Student: The target is 6-carboxytetrahydropterin synthase from Algoriphagus: MISLTKKIEFEAAHRLSNYQGSCSEIHGHTYKLAATVGGMIDPDTDMILDFKTLKSILQLSVLDPLDHALILKENPENRRIFSAYTGKITWMQSEPTSERMIEWMAKKITALLPSTIELIELHLHETSGSFTTWKNIRG

The starting antibody Fv, numbered sequentially along each chain, is: VH: QVQLVQSGAEVKKPGSSVKVSCKASGYTFTNYPINWVRQAPGQGLEWMGRVNPYNGDTDYAEKFKKRVTITADKSTSTAYMELSSLRSEDTAVYYCARLDVGEEVIWYWGQGTLVTVSS VL: EIVLTQSPDFQSVTPKEKVTITCSANSAVYNLYWYQQKPDQSPKLWVHGISRLASGVPSRFSGSGSGTDFTLTINSLEAEDAATYYCHHLFEDPQTFGGGTKVEIK

The two are predicted to dock like this:
């Protein structure tokens, strides 16, 4: 099976609630995402999907909502704590752990993919030494 | 609920400029680009360009690149489209629009602003 | 620049009959959108991802195609389907729309 991978980077911060009873710290990261898609080679273009199109999909689904954002769980306490914050906020329904962020990304990327193209896998790095993987197939 | 509310209709003379506003509410303004699309009477839709409200980056259709300026004001959650050197063929309804990508794909459109260019 | 050519420009169709609208691109398009627009209204997203119906769109609509040739089909035309339909590509600048296909009830 032939697949395409496009890598993007963005800057974002997140804060996880209930961090040991102290004020939770905001953690900033340079996130690196590798997105892998697959499909049939189009006989008219000899391509599965051009990389420009894949880049645009990632821009709309991931970069637009998350780049330079503070990512927070949507709840009344966070709304109150960050009520005076004037920067970009992206609200999630769950704590913005790597696992939940990558799931969130997979849903948004899939929504923009044409029906003939499948999202196969995502790799999300918060640091150089560790990453989270999302795969379409579950065993 | 997401709303895009545009400024009112305008009548302009050839050679002048028009600036249409698009005030966004119901979402975080900086998270999504604002697109501008126009439609001349009885004609199809024509994409003019967009702005990223977070950083002000713009992309313009080549046809309009020399005459259009699209901006965003984060403090008022308002996008603007200014078209200069107006001609009669610029008579159209001008729409702002924003793509929402969730589990569904949804386009939110403003109500449209009629700009009439007549001598 | 990708040019989208819709055909036909206009159709007058007997109720319950099939409507077929085509959209042809001058170069390959990997994703295509369809919009419905009624008079004095903003366009509404009708089909996204070539074949995925937007929320609330009746199952009598379908989208298909690949490469340069795409089709919007209304299996059995209803009165409320009378509108103008536009195809649109999003992932390459400039975004462009087809010229539109006006569908009327005969």
């Amino acid at each position: 099976m032939i697949s395409l991978t496009k890598k993007i980077e963005f800057e974002a911060a997140h804060r996880l609630s209930n961090y040991q009873g102290s004020c939770s710290e905001i953690h900033g990261h340079t996130y690196k995402l590798a997105a892998t898609v697959g499909g049939m080679i189009d006989p008219d273009t000899d391509m599965i999907l051009d990389f420009k199109t894949l880049k645009s999909i990632l821009q709309l689904s991931v970069l637009d909502p998350l780049d330079h954002a503070l990512i927070l769980k949507e709840n009344p306490e966070n709304r109150r704590i960050f009520s005076a914050y004037t920067g970009k906020i992206t609200w999630m329904q769950s704590e913005p752990t790597s696992e939940r962020m990558i799931e969130w990304m997979a849903k948004k990327i899939t929504a923009l993919l044409p029906s003939t193209i499948e999202l196969i896998e995502l790799h999300l790095h918060e640091t150089s030494g560790s990453f989270t993987t999302w795969k379409n197939i579950r065993g | 609920q997401v709303q895009l509310v545009q400024s009112g209709a305008e009548v302009k003379k050839p050679g002048s400029s028009v600036k249409v506003s698009c005030k966004a509410s119901g979402y975080t303004f900086t998270n999504y680009p604002i697109n501008w699309v126009r439609q001349a009477p009885g004609q199809g839709l024509e994409w003019m360009g967009r702005v990223n409200p977070y950083n002000g980056d713009t992309d313009y259709a080549e046809k309009f690149k020399k005459r259009v300026t699209i901006t965003a004001d984060k403090s008022t959650s308002t996008a603007y489209m200014e078209l200069s050197s107006l001609r009669s063929e610029d008579t159209a309804v001008y729409y702002c629009a924003r793509l929402d990508v969730g589990e569904e794909v949804i386009w939110y459109w403003g109500q449209g602003t009629l700009v009439t260019v007549s001598s | 620049e990708i040019v989208l050519t819709q055909s036909p420009d206009f159709q007058s169709v007997t109720p319950k009959e099939k409507v077929t609208i085509t959209c042809s691109a001058n170069s390959a398009v990997y994703n295509l959108y369809w919009y419905q627009q009624k008079p004095d209204q903003s366009p509404k997203l009708w089909v996204h991802g070539i074949s995925r119906l937007a929320s609330g769109v009746p199952s009598r609509f379908s989208g298909s195609g690949s490469g340069t040739d795409f089709t919007l089909t209304i299996n059995s035309l209803e009165a409320e389907d009378a509108a103008t339909y536009y195809c649109h590509h999003l992932f390459e600048d400039p975004q462009t729309f087809g010229g539109g296909t006006k569908v009327e009830i005969k």

Tutor: All structures and binding outcomes here are computed predictions, not measurements.

Student: With VH p.Asn31Asp + VH p.Tyr54Asn, is binding tightened or loosened?

Tutor: Greatly loosened, the prediction says, so the starting design remains our reference. There, VH Asn31 touches the target's Pro65 and Lys88 and hydrogen-bonds to Thr90, while VH Tyr54 rests against target His68 and Lys88. The candidate has no reliable placement, and neither swap can be blamed alone.

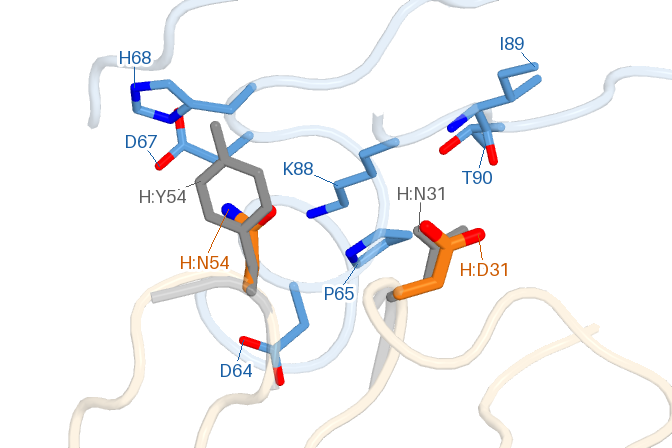
VH p.Asn31Asp + VH p.Tyr54Asn overlaid on the earlier pose near target Pro65, His68 and Lys88, with old side chains gray, new ones orange and target residues blue. These views use one predicted model apiece and draw its polar contacts as dashes; a bond that most other predictions lack is treated as absent in the text.

Student: Does VH p.Thr28Leu weaken or strengthen the grip?

Tutor: It sharply weakens the predicted grip. VH Thr28 hydrogen-bonds to the backbone of target Ile89. Leucine lacks the hydroxyl for that, which may be why no convincing complex emerges.

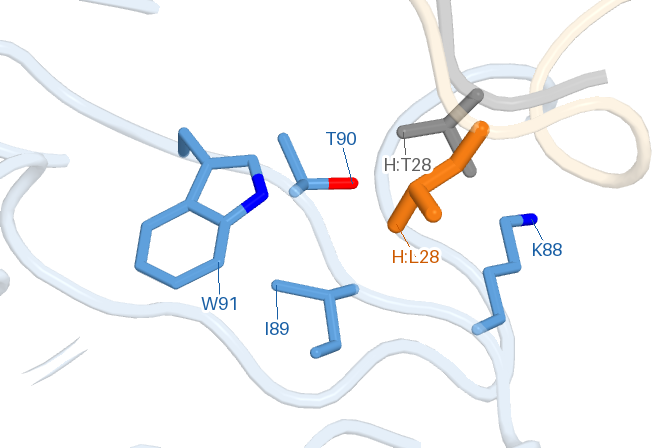
VH p.Thr28Leu near target Lys88, Ile89 and Thr90.

Student: How does VH p.Glu103Ala alter recognition?

Tutor: Predicted recognition worsens. The salt bridge from VH Glu103 to target Lys107 disappears, and the binder sits differently, with alanine just grazing target Ser56. The charge may help orient it.

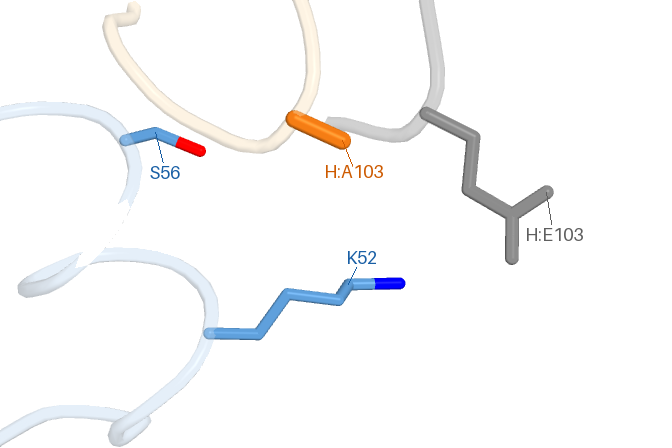
VH p.Glu103Ala near target Lys52 and Ser56, with the old binder overlaid on the new pose.

Student: Is binding tighter or looser with VL p.Phe91Asn?

Tutor: Much looser, as modelled. VL Phe91 lies against target Thr53, Ser56, Ile57, Leu60 and Leu112, whereas asparagine only brushes Lys52, Thr53 and Ser56. Hydrogen bonds from VL Gly49 and VL Ser51 to target Ser115 also go. Asparagine may be too short and polar to settle here.

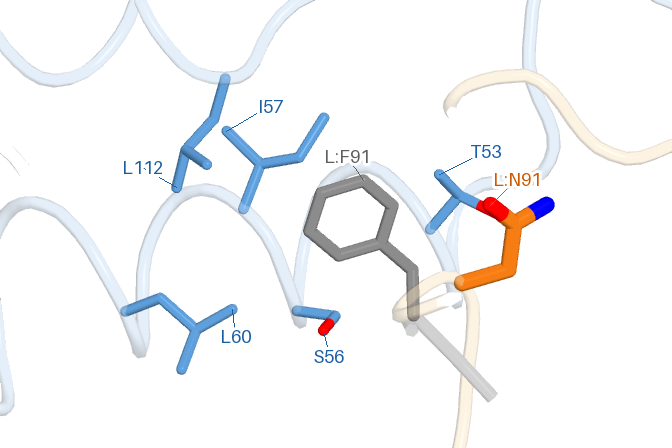
VL p.Phe91Asn near target Thr53, Ser56, Ile57 and Leu60.

Student: Does VH p.Pro33Lys weaken or strengthen the grip?

Tutor: Neither; the predicted grip is essentially unchanged, and the swap is not kept. VH Pro33 touches target Asp64, while lysine, in a different binding pose, hydrogen-bonds to the target's Leu113 backbone and, through its own backbone, to Ser115. That shift makes the original site's preference hard to read.

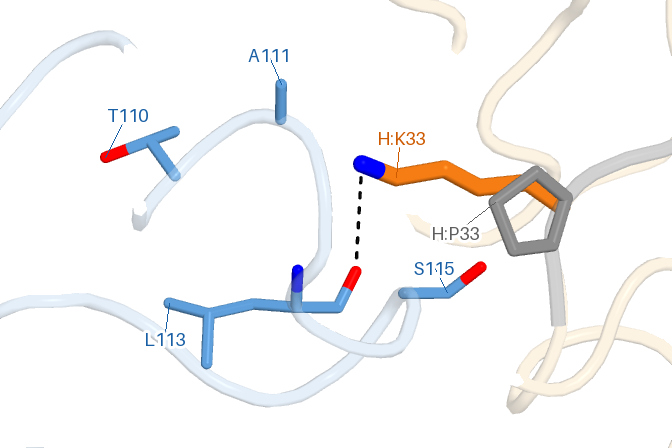
VH p.Pro33Lys near target Leu113 and Ser115, with the old binder overlaid on the new pose.

Student: What does VL p.Glu92Tyr do to recognition?

Tutor: Predicted recognition improves, making this candidate the reference. VL Glu92 forms a salt bridge with target Lys52 but sits near the negative Asp50. Tyrosine lies against both and hydrogen-bonds to Asp50 and Thr53. Those bonds and the relief of repulsion plausibly outweigh losing the bridge and VH Leu99's contact with target Leu60.

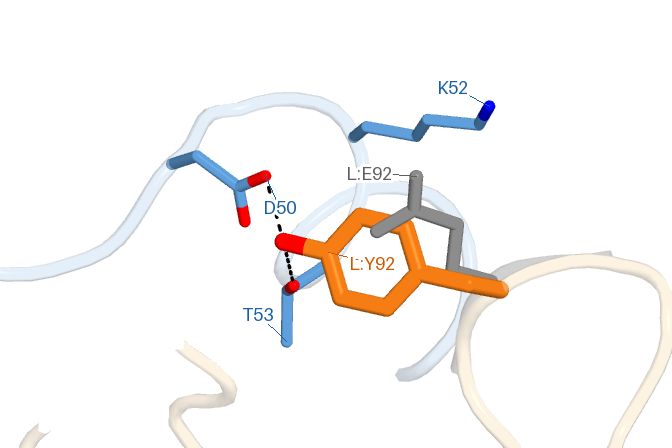
VL p.Glu92Tyr near target Asp50, Lys52 and Thr53.

Student: With VH p.Asn31Ser + VL p.Tyr30Phe, is binding tightened or loosened?

Tutor: Tightened, by the look of the prediction, and both swaps join the reference. VH Ser31 still touches target Pro65 but gives up asparagine's contacts with Lys88, Ile89 and Thr90. VL Phe30 loses the hydrogen bond to target Thr45, stays against Thr45, Leu49 and Asp50, and adds Met47. A nonpolar ring may suit that partly greasy loop, though neither swap is tested alone.

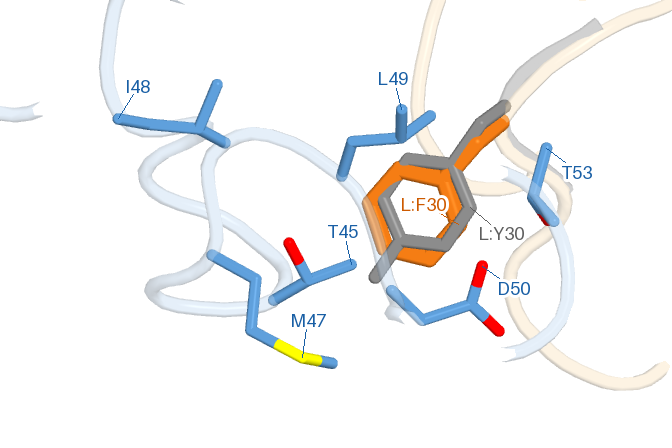
VL p.Tyr30Phe near target Thr45, Met47, Leu49 and Asp50.

Student: Does VH p.Val105Ile + VH p.Ile106Asn + VL p.Phe91Glu weaken or strengthen the grip?

Tutor: It strengthens the computed grip, so all three enter the reference. The larger VH Ile105 reaches target Leu112 as well as Ala111, while VH position 106 has no consistent contact before or after. VL Glu91 still touches target Thr53 and Ser56 but leaves Ile57 and Leu60. Elsewhere, VH Val101 gains target Ser61 and VL Phe30 gains target Thr53. The credit cannot be divided, but a ring at VL position 91 seems dispensable in this combination.

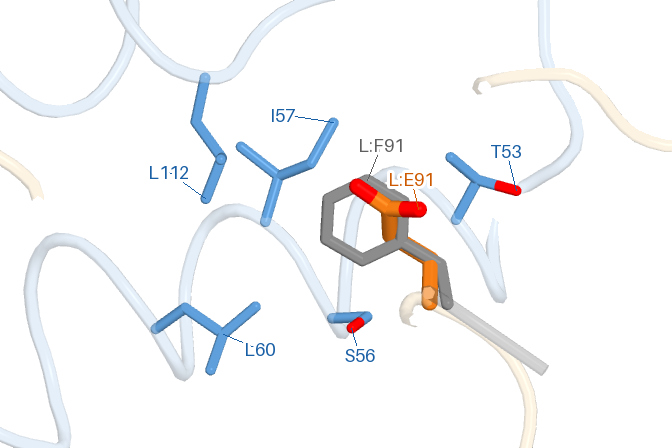
VL p.Phe91Glu near target Thr53, Ser56, Ile57 and Leu60.

Student: How does VH p.Ser31Val + VL p.Asn31Phe + VL p.Gly49Asp alter recognition?

Tutor: Predicted recognition worsens greatly, with no dependable pose. In the reference, VH Ser31 touches target Pro65, VL Asn31 hydrogen-bonds to target Leu112's backbone, and VL Gly49 pairs backbones with target Ser115. Phenylalanine cannot supply asparagine's side-chain bond, and added bulk may crowd this loop.

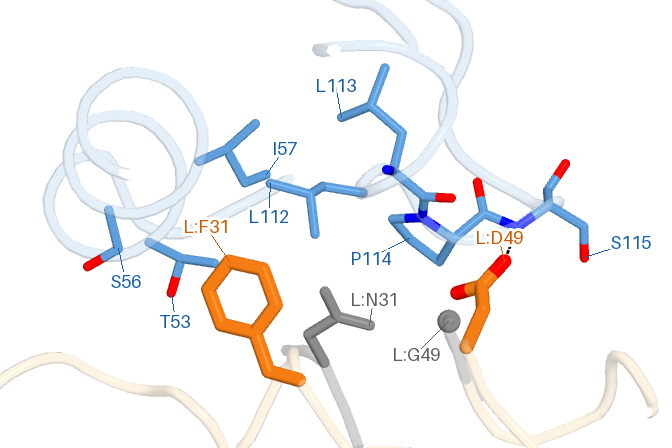
VL p.Asn31Phe + VL p.Gly49Asp near target Leu112, Pro114 and Ser115.

Student: Does VH p.Tyr54Leu + VL p.Ser51Tyr + VL p.Tyr92Arg tighten or loosen binding?

Tutor: It loosens predicted binding a great deal. VH Leu54 retains target His68 and Lys88, but VL Tyr51 touches target Ser115 without serine's hydrogen bond. VL Arg92 trades tyrosine's packing and hydrogen bonds for a salt bridge to target Asp50, which apparently cannot cover the combined losses.

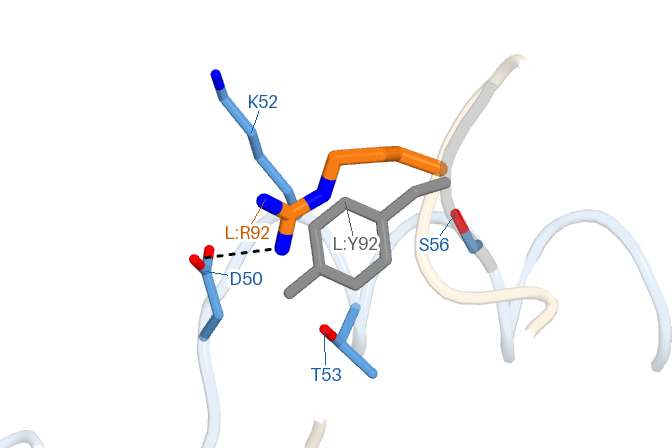
VL p.Tyr92Arg near target Asp50, Lys52 and Thr53.

Student: Is the grip weaker or stronger with VL p.Phe30Val + VL p.Gly49Asp?

Tutor: Far weaker, as computed. VL Val30 keeps target Leu49 and picks up Pro114, but loses Thr45, Met47, Asp50 and Thr53, probably for lack of reach. VL Asp49 bonds to target Ser115's backbone in place of glycine's backbone pairing, and VL Ser51 loses its bond there. Either swap could be responsible.

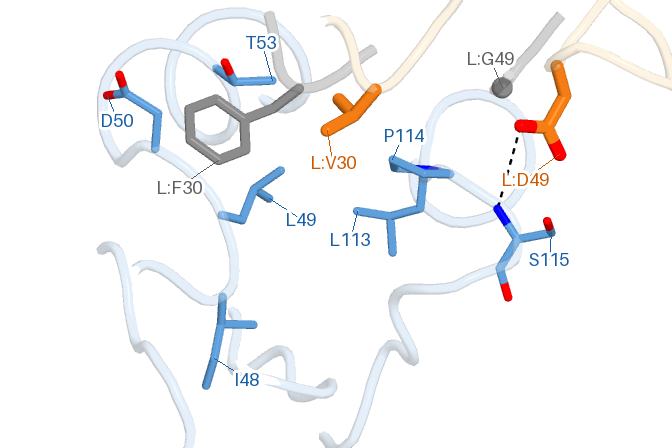
VL p.Phe30Val + VL p.Gly49Asp near target Leu49, Pro114 and Ser115.

Student: How does recognition change with VH p.Thr28His + VL p.Phe30Thr?

Tutor: It is predicted to be much worse, and the binder's position is uncertain. The swaps remove both the hydroxyl suited to target Ile89's backbone and the ring covering target Met47 and Leu49, so both losses may contribute.

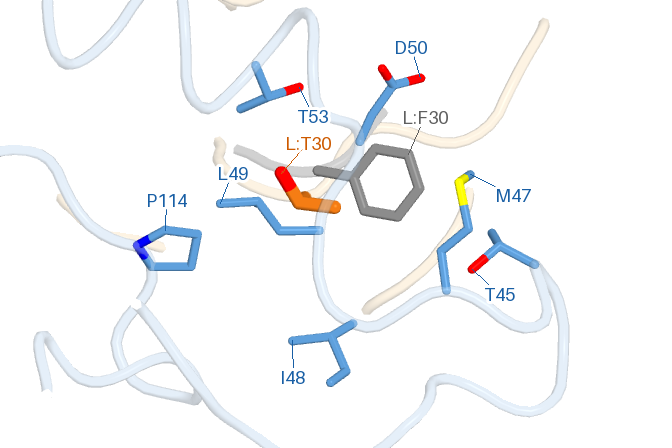
VL p.Phe30Thr near target Thr45, Met47 and Leu49.

Student: With VH p.Val101Leu + VL p.Arg52Asp, is binding tightened or loosened?

Tutor: Greatly loosened, in the prediction. VH Leu101 keeps its backbone bond to target Lys108 but no longer nestles against it. VL Arg52 hydrogen-bonds to the backbones of target Thr110 and Leu113, whereas aspartate merely skims Ser115, and VL Gly49's bonds vanish too. A short acid cannot donate to backbone carbonyls, which may explain part of the loss.

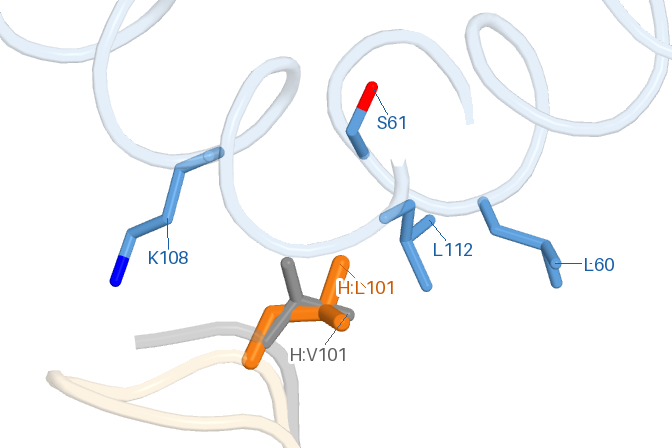
VH p.Val101Leu near target Ser61, Lys108 and Leu112.

Student: Does VH p.Thr28Val + VH p.Val101Trp + VL p.Asn31Met weaken or strengthen the grip?

Tutor: It severely weakens the expected grip, leaving no trustworthy pose. VH Val28 and VL Met31 lack the polar groups that bond to target Ile89 and Leu112. VH Trp101 may also overfill valine's space among target Ser61, Lys108 and Leu112.

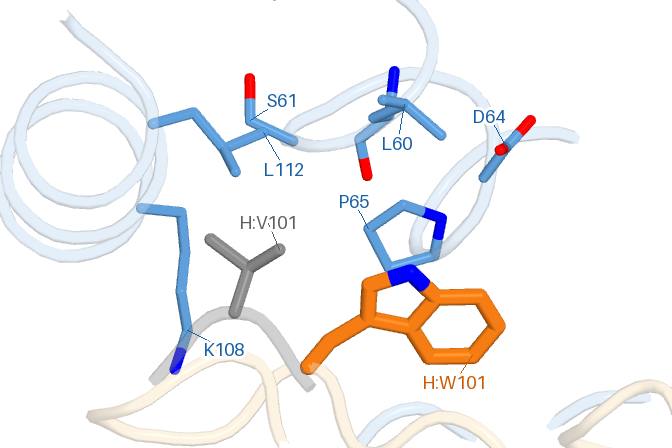
VH p.Val101Trp near target Ser61, Lys108 and Leu112.

Student: How does VL p.Asn31Asp alter recognition?

Tutor: Predicted recognition worsens sharply, with no settled placement. VL Asn31 touches target Pro114 and bonds to Leu112's backbone. Aspartate is similar in size, so the likely cause is the lost hydrogen-bond donor or the added charge.

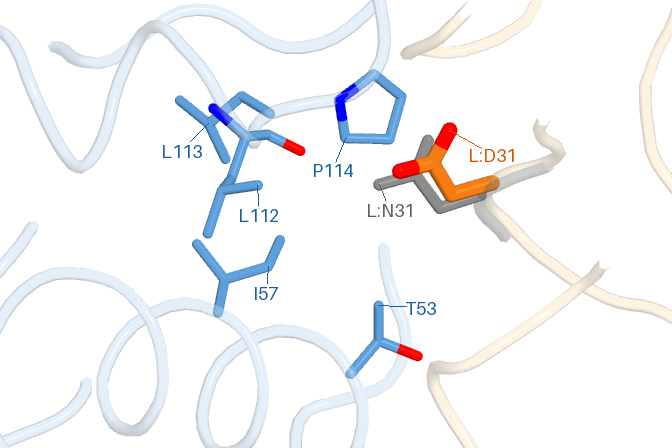
VL p.Asn31Asp near target Leu112, Leu113 and Pro114.

Student: Is binding tighter or looser with VH p.Ile105Glu + VL p.Arg52Ser + VL p.Tyr92Arg?

Tutor: Far looser, as modelled, with no reliable complex to inspect. Glutamate puts a charge where VH Ile105 meets the target's nonpolar Ala111 and Leu112. VL Ser52 probably cannot reach arginine's backbone partners, and VL Arg92 removes the ring beside target Asp50 and Lys52. Any of these could matter.

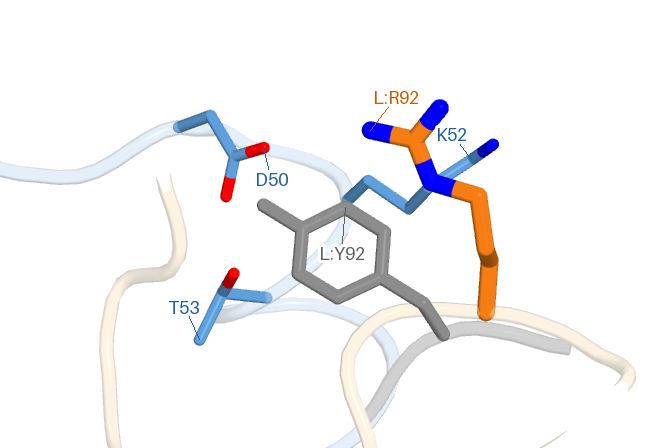
VL p.Tyr92Arg overlaid on the earlier pose near target Asp50, Lys52 and Thr53.

Student: Which design comes out best overall?

Tutor: The one carrying VH p.Asn31Ser + VH p.Val105Ile + VH p.Ile106Asn + VL p.Tyr30Phe + VL p.Phe91Glu + VL p.Glu92Tyr. Its interface is confidently modelled, and it is predicted to bind far better than the start: VH: QVQLVQSGAEVKKPGSSVKVSCKASGYTFTSYPINWVRQAPGQGLEWMGRVNPYNGDTDYAEKFKKRVTITADKSTSTAYMELSSLRSEDTAVYYCARLDVGEEINWYWGQGTLVTVSS VL: EIVLTQSPDFQSVTPKEKVTITCSANSAVFNLYWYQQKPDQSPKLWVHGISRLASGVPSRFSGSGSGTDFTLTINSLEAEDAATYYCHHLEYDPQTFGGGTKVEIK

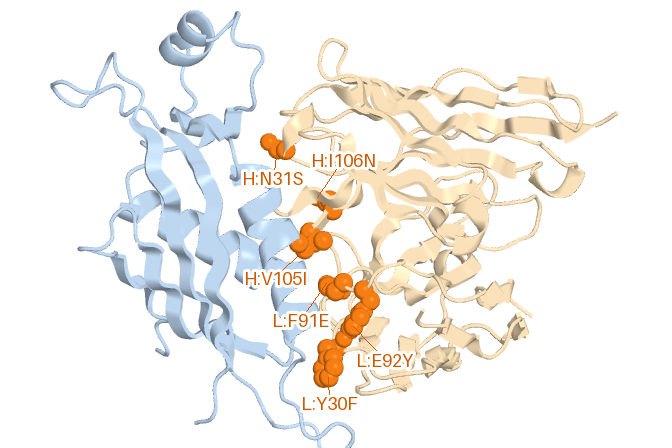
The whole final complex, with the target pale blue, the binder pale orange and side chains that differ from the start as orange spheres.

Student: What does this target want from a binder?

Tutor: Around the target's Met47 to Thr53, the predictions favor aromatic rings: phenylalanine at VL 30 and tyrosine at VL 92. Along its Thr110 to Ser115, they favor hydrogen bonding, most clearly from VL Asn31 and probably from VL Gly49, VL Ser51 and VL Arg52. VH Thr28 similarly serves target Ile89's backbone. Modest hydrophobic side chains, VH Val101 and VH Ile105, appear to suit target Leu112, though that evidence comes from combined swaps.

The predictions disfavor aspartate at VL 31, leucine at VH 28 and alanine at VH 103. They also disfavor asparagine at VL 91, although glutamate is accommodated there. Above all, they favor preserving hydrogen bonds to the target's backbone at Ile89 and Leu112 while extending the surrounding packing.